# Antibody replacements against a YdhG-like protein

The target is a YdhG-like domain-containing protein from the Terrabacteria group.

Target sequence: MATSNIDDYIAAQAESLQPVLQKIRQTIRAAAPDATEKISYGMPTFWQGTNLIHFAAFKNHIGIYPGGRAPAVFADRLKNYKTSKGTIQLPFDQPIDYQLISDIVVWRLAQQTTGGYSA

Starting antibody Fv, numbered sequentially along each chain: VH: QVQLQESGPGLVKPSQTLSLTCTVSAYSVSSKVSWNWIRQHPGKGLEWIGYIWLYGNTYYNPSLKSRVTISRDTSKNQFSLKLSSVTAADTAVYYCAREGDDTQTLSWGQGTTLTVSS VL: DIQMTQSPSSLSASVGDRVTITCRASQNVINELAWYQQKPGKVPKPLIYSASNLQSGVPSRFSGSGSGTDFTLTISSLQPEDVATYFCHQDYFDYETFGAGTKLELK

All structures and outcomes here come from computation, not experiment.

## Candidate 1

Are heavy Tyr51Leu and light Phe93Trp together predicted to be beneficial, detrimental or neutral?

Result: Detrimental, so the starting design remains the running best. CDR-H2 loses an aromatic ring and its hydroxyl, while CDR-L3 gains a larger ring. Neither design can be placed reliably on the target, so contacts cannot explain the decline.

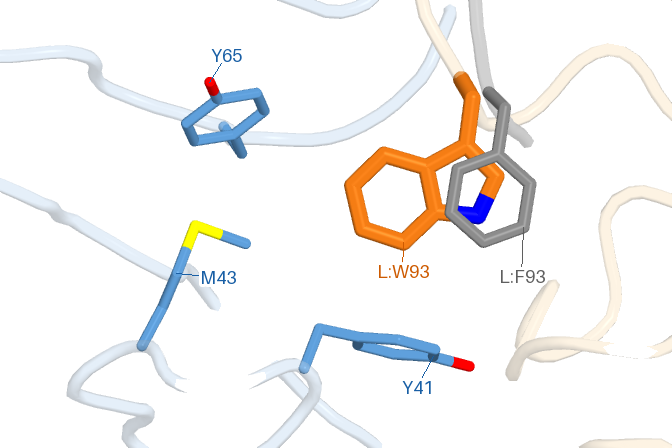
Light Phe93Trp with target Tyr41, Met43 and Tyr65, showing the old side chain in gray, the new in orange and the target in blue. These views use one predicted model apiece and draw its polar contacts as dashes; the discussion ignores those that don't recur across predictions.

## Candidate 2

What do heavy Trp53Lys and light Ile30Ser do to predicted affinity?

Result: They lower it. A broad CDR-H2 ring becomes a flexible cation, and a hydrophobic CDR-L1 residue becomes small and polar. Losing nonpolar surface may matter, but there is no dependable binding geometry to confirm this.

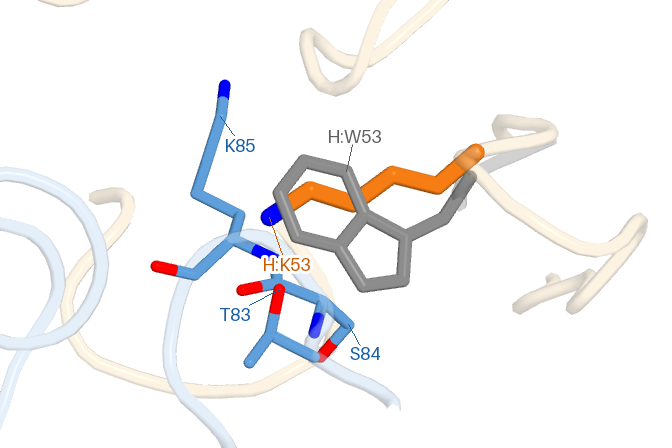
Heavy Trp53Lys with target Thr83, Ser84 and Lys85, the old binder overlaid on the new pose.

## Candidate 3

If you try heavy Lys32Gly and heavy Asp101Glu, what binding outcome do you anticipate?

Result: A predicted decline. Glycine removes a charge and adds flexibility in CDR-H1, while glutamate lengthens an acidic side chain in CDR-H3. With both complexes uncertain, the cause is unknown.

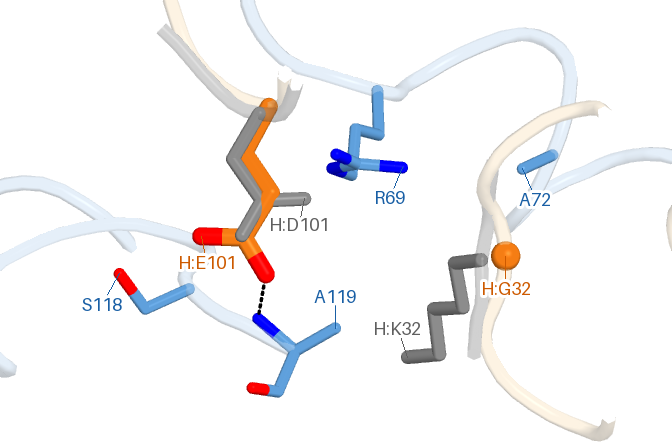
Heavy Lys32Gly and Asp101Glu with target Arg69, Ala72, Ser118 and Ala119, the old binder overlaid on the new pose.

## Candidate 4

Which label fits the prediction for heavy Leu54Met with light Ser50Asp: beneficial, detrimental or neutral?

Result: Detrimental. CDR-H2 trades a branched hydrophobic side chain for a linear one, and CDR-L2 gains a negative charge. No trustworthy contacts show which matters.

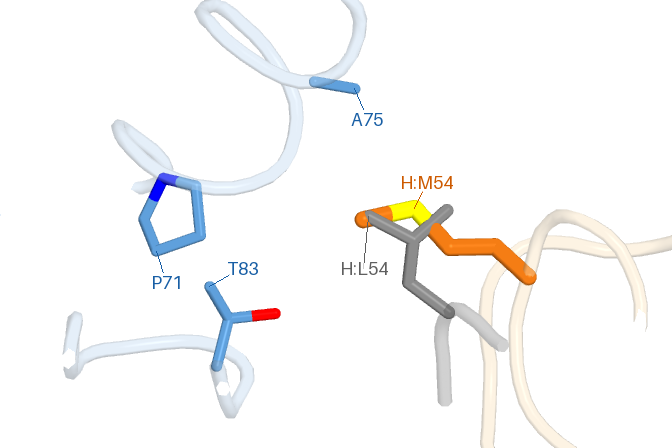
Heavy Leu54Met with target Pro71, Ala75 and Thr83.

## Candidate 5

How does computed affinity respond to heavy Tyr55Lys and light Gln27Val?

Result: It falls. A CDR-H2 aromatic gives way to a positive charge, and CDR-L1 loses an amide capable of hydrogen bonding. The antibody's placement remains too uncertain to supply a reason.

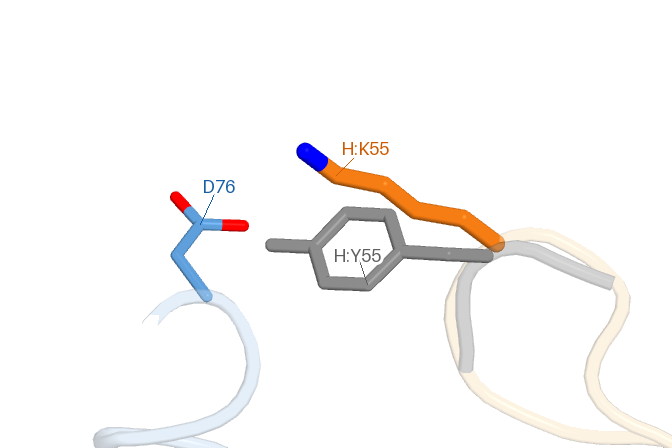
Heavy Tyr55Lys with target Asp76, the old binder superimposed on the new pose.

## Candidate 6

What would you expect for binding from heavy Gly100Arg with light Asn28Thr?

Result: Essentially no predicted change, so the starting design stays the running best. Adding bulk and charge to CDR-H3 while exchanging polar residues in CDR-L1 still yields no well-defined complex. A tie between uncertain models says little about either position.

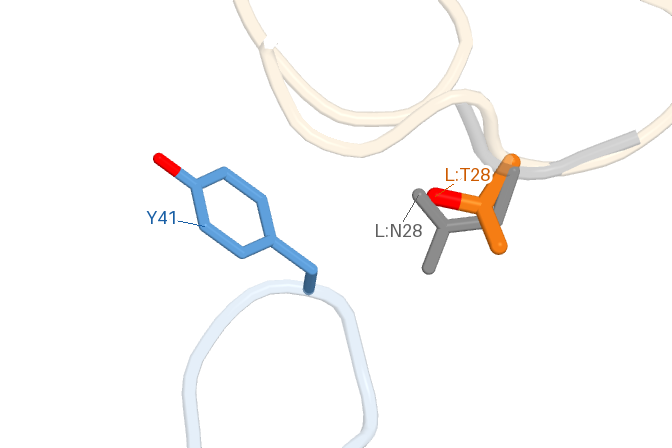
Light Asn28Thr with target Tyr41, the old binder superimposed on the new pose.

## Candidate 7

Is heavy Tyr51Leu with light Leu54His modelled as beneficial, detrimental or neutral?

Result: Detrimental. Heavy Tyr51Leu has now lost with different partners, this time a more polar CDR-L2 residue. That suggests the tyrosine is useful, although the replacement is never tested alone and reliable contacts are lacking.

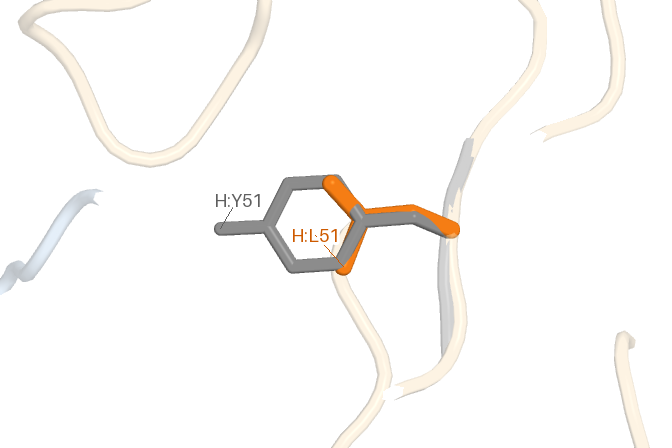
Heavy Tyr51Leu, the old binder overlaid on the new pose, with no target residue near enough to draw.

## Candidate 8

What happens to predicted affinity with heavy Trp53Asp and light Tyr49Lys?

Result: It drops. Aromatics in CDR-H2 and the light framework both become charged. As in candidate 2, losing the tryptophan may contribute, but neither complex is clear enough to tell.

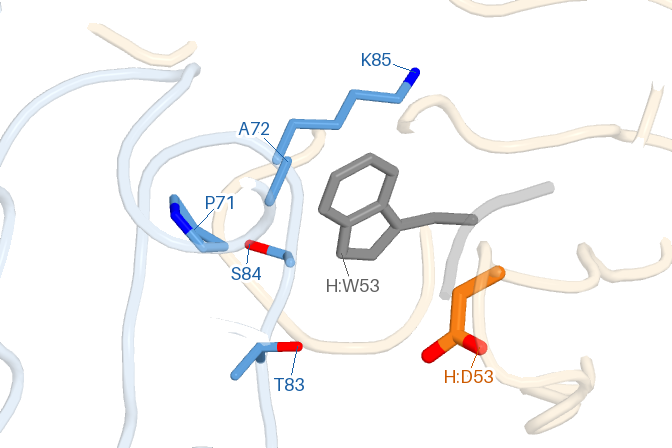
Heavy Trp53Asp with target Pro71, Ala72, Thr83, Ser84 and Lys85.

## Candidate 9

If you introduce light Phe93Ile and light Glu96Met, what do you anticipate for binding?

Result: A predicted improvement, and a new running best. With these CDR-L3 replacements, the antibody takes a credible position on the target. Light Ile93 rests against target Tyr41 and Tyr65, while light Met96 just grazes target Lys85.

A branched aliphatic side chain may fit those tyrosines better than a ring, which agrees with the decline involving light Trp93 in candidate 1. Removing the glutamate's charge could also help, so the credit belongs to the pair.

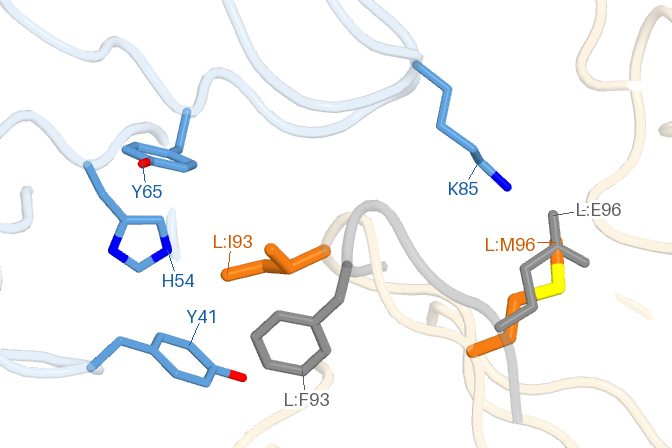
Light Phe93Ile and Glu96Met with target Tyr41, His54, Tyr65 and Lys85.

## Candidate 10

Are heavy Trp53Leu and heavy Tyr59Ala together predicted to be beneficial, detrimental or neutral?

Result: Strongly detrimental, so candidate 9 remains the running best. There, heavy Trp53 lies against target Pro71, Ala72, Ser84 and Lys85, and hydrogen-bonds to target Thr83 and the Ser84 backbone. Heavy Tyr59 bonds to the target's Thr83 backbone and contacts its Ser84.

After the replacements, the model no longer settles on a complex. Leucine and alanine are smaller and cannot form side-chain hydrogen bonds, so together they probably undo the hold of CDR-H2 on this loop.

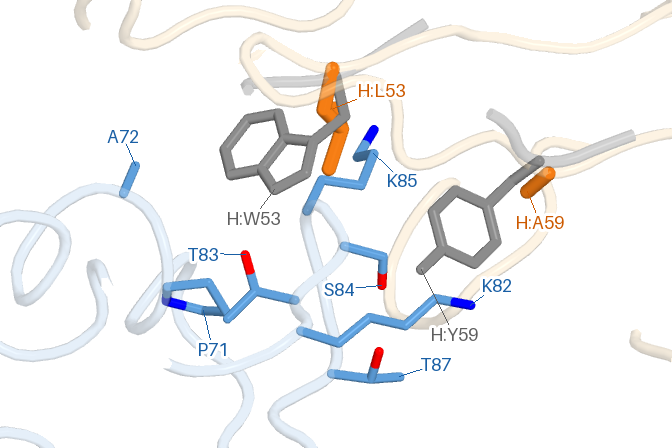
Heavy Trp53Leu and Tyr59Ala overlaid on the earlier pose, with target residues including Pro71, Thr83, Ser84 and Lys85.

## Candidate 11

What do heavy Lys32Arg and heavy Tyr59Asn do to modelled affinity?

Result: They raise it, and both enter the running best. Like the lysine, heavy Arg32 contacts target Ala75 and forms a salt bridge with target Asp76. It also meets target Ala72 and hydrogen-bonds to its backbone. Heavy Asn59 gives up the tyrosine's bond to target Thr83 and only brushes target Ser84.

Nearby, heavy Leu54 gains contact with target Ala75, and heavy Asn57 touches and hydrogen-bonds to target Thr83, while heavy Trp53 loses its hydrogen bonds. Arginine's longer reach and broad charged group plausibly suit this helix, but the CDR-H2 rearrangement may matter too.

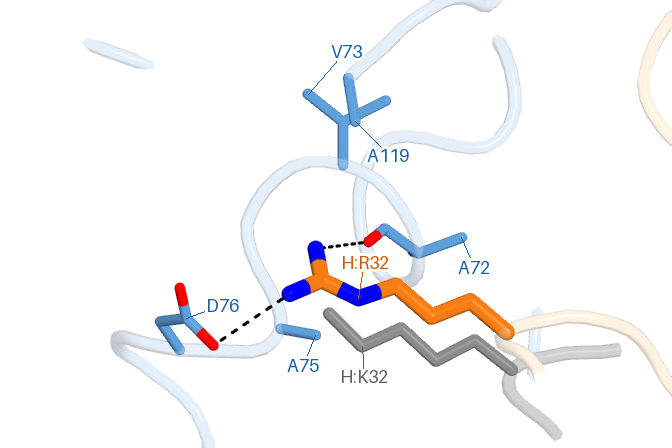
Heavy Lys32Arg with target residues including Ala72, Ala75 and Asp76.

## Candidate 12

What binding outcome would you expect from heavy Tyr55Arg with light Asp94Ser?

Result: A large predicted decline, and neither is kept. In the running best, heavy Tyr55 sits against target Ala75 and Lys79 and hydrogen-bonds to the Ala75 backbone, while light Asp94 bonds to target Ser84. The candidate has no reliable placement. Arginine may be repelled by target Lys79, though its effect cannot be separated from the serine's.

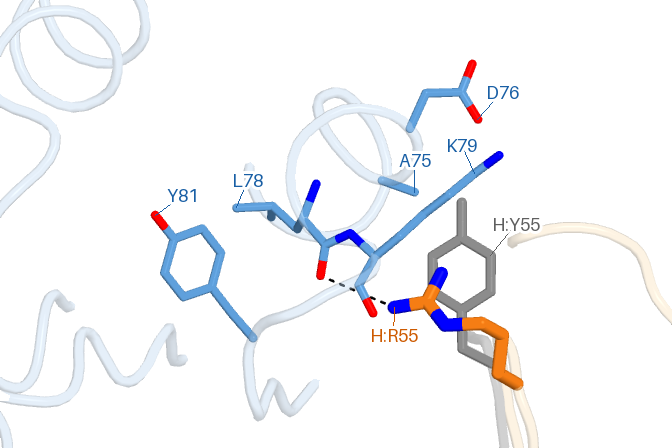
Heavy Tyr55Arg with target Ala75, Asp76, Leu78, Lys79 and Tyr81.

## Candidate 13

Is the computed effect of heavy Thr103Ile with light Asp94Thr beneficial, detrimental or neutral?

Result: Strongly detrimental, leaving candidate 11 as the running best. Beforehand, heavy Thr103 in CDR-H3 only skims target Arg69, and light Asp94 hydrogen-bonds to target Ser84. Afterwards the binding geometry is uncertain. Isoleucine may sit poorly beside the arginine, or a short, neutral, polar residue may not suit light position 94. These sparse contacts do not explain so large a loss.

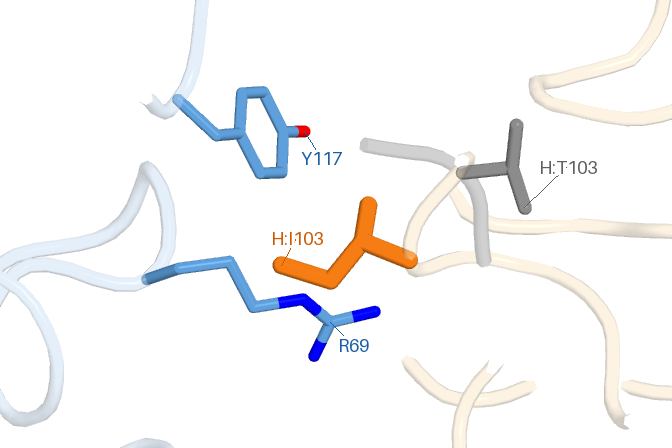
Heavy Thr103Ile overlaid on the earlier pose, with target Arg69 and Tyr117.

## Candidate 14

How do light Asn28Ser and light Asp94Met affect predicted affinity?

Result: They raise it greatly, giving a new running best. Light Ser28 keeps the asparagine's hydrogen bond to target Tyr41, made through the antibody backbone. Light Met94 exchanges the aspartate's bond to target Ser84 for packing against target Met43 and Tyr65. Elsewhere, heavy Ser34 now contacts and hydrogen-bonds to target Lys85, heavy Tyr55 reaches target Leu78, and heavy Arg32 loses its bond to target Ala72.

Methionine probably reaches a hydrophobic patch that aspartate, serine and threonine cannot fill, although light Ser28 may contribute. Since the aspartate's hydrogen bond is dispensable here, its loss alone is unlikely to explain candidates 12 and 13.

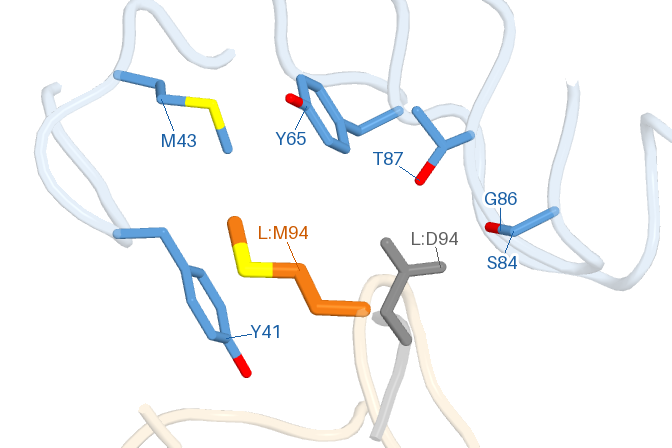
Light Asp94Met with target residues including Tyr41, Met43, Tyr65 and Ser84.

## The overall best and its lessons

Candidate 14 is the overall best, with predicted binding far better than the start. It carries heavy Lys32Arg and Tyr59Asn, plus light Asn28Ser, Phe93Ile, Asp94Met and Glu96Met.

Final sequence: VH: QVQLQESGPGLVKPSQTLSLTCTVSAYSVSSRVSWNWIRQHPGKGLEWIGYIWLYGNTNYNPSLKSRVTISRDTSKNQFSLKLSSVTAADTAVYYCAREGDDTQTLSWGQGTTLTVSS VL: DIQMTQSPSSLSASVGDRVTITCRASQSVINELAWYQQKPGKVPKPLIYSASNLQSGVPSRFSGSGSGTDFTLTISSLQPEDVATYFCHQDYIMYMTFGAGTKLELK

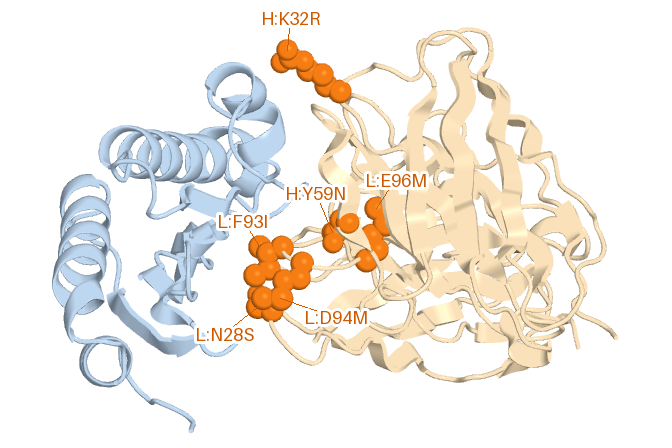
The final complex, with the target pale blue, the antibody pale orange and side chains that differ from the start as orange spheres.

On the light chain, the predictions favor nonaromatic hydrophobic side chains, Ile93 and Met94, against the target patch of Tyr41, Met43 and Tyr65. Beside them, light Tyr92 contacts target Tyr41 and hydrogen-bonds to target His54.

On the heavy chain, they favor aromatics in CDR-H2: Tyr51 at target Lys85, Trp53 spanning target Pro71, Ala72 and the Thr83 to Lys85 loop, and Tyr55 against target Leu78 and Lys79. Heavy Asn57 supplies hydrogen bonds to target Thr83, while heavy position 59 can do without a ring.

The favored design also matches charges. Heavy Arg32 pairs with target Asp76, heavy Glu99 with target Arg69 and Lys85, and light Asp91 with target Lys85, although these antibody acids are never varied.

Because replacements always come in pairs, what to avoid is an inference. The predictions disfavor removing the rings at heavy 51, 53 or 55, placing glycine at heavy 32, and using serine or threonine at light 94.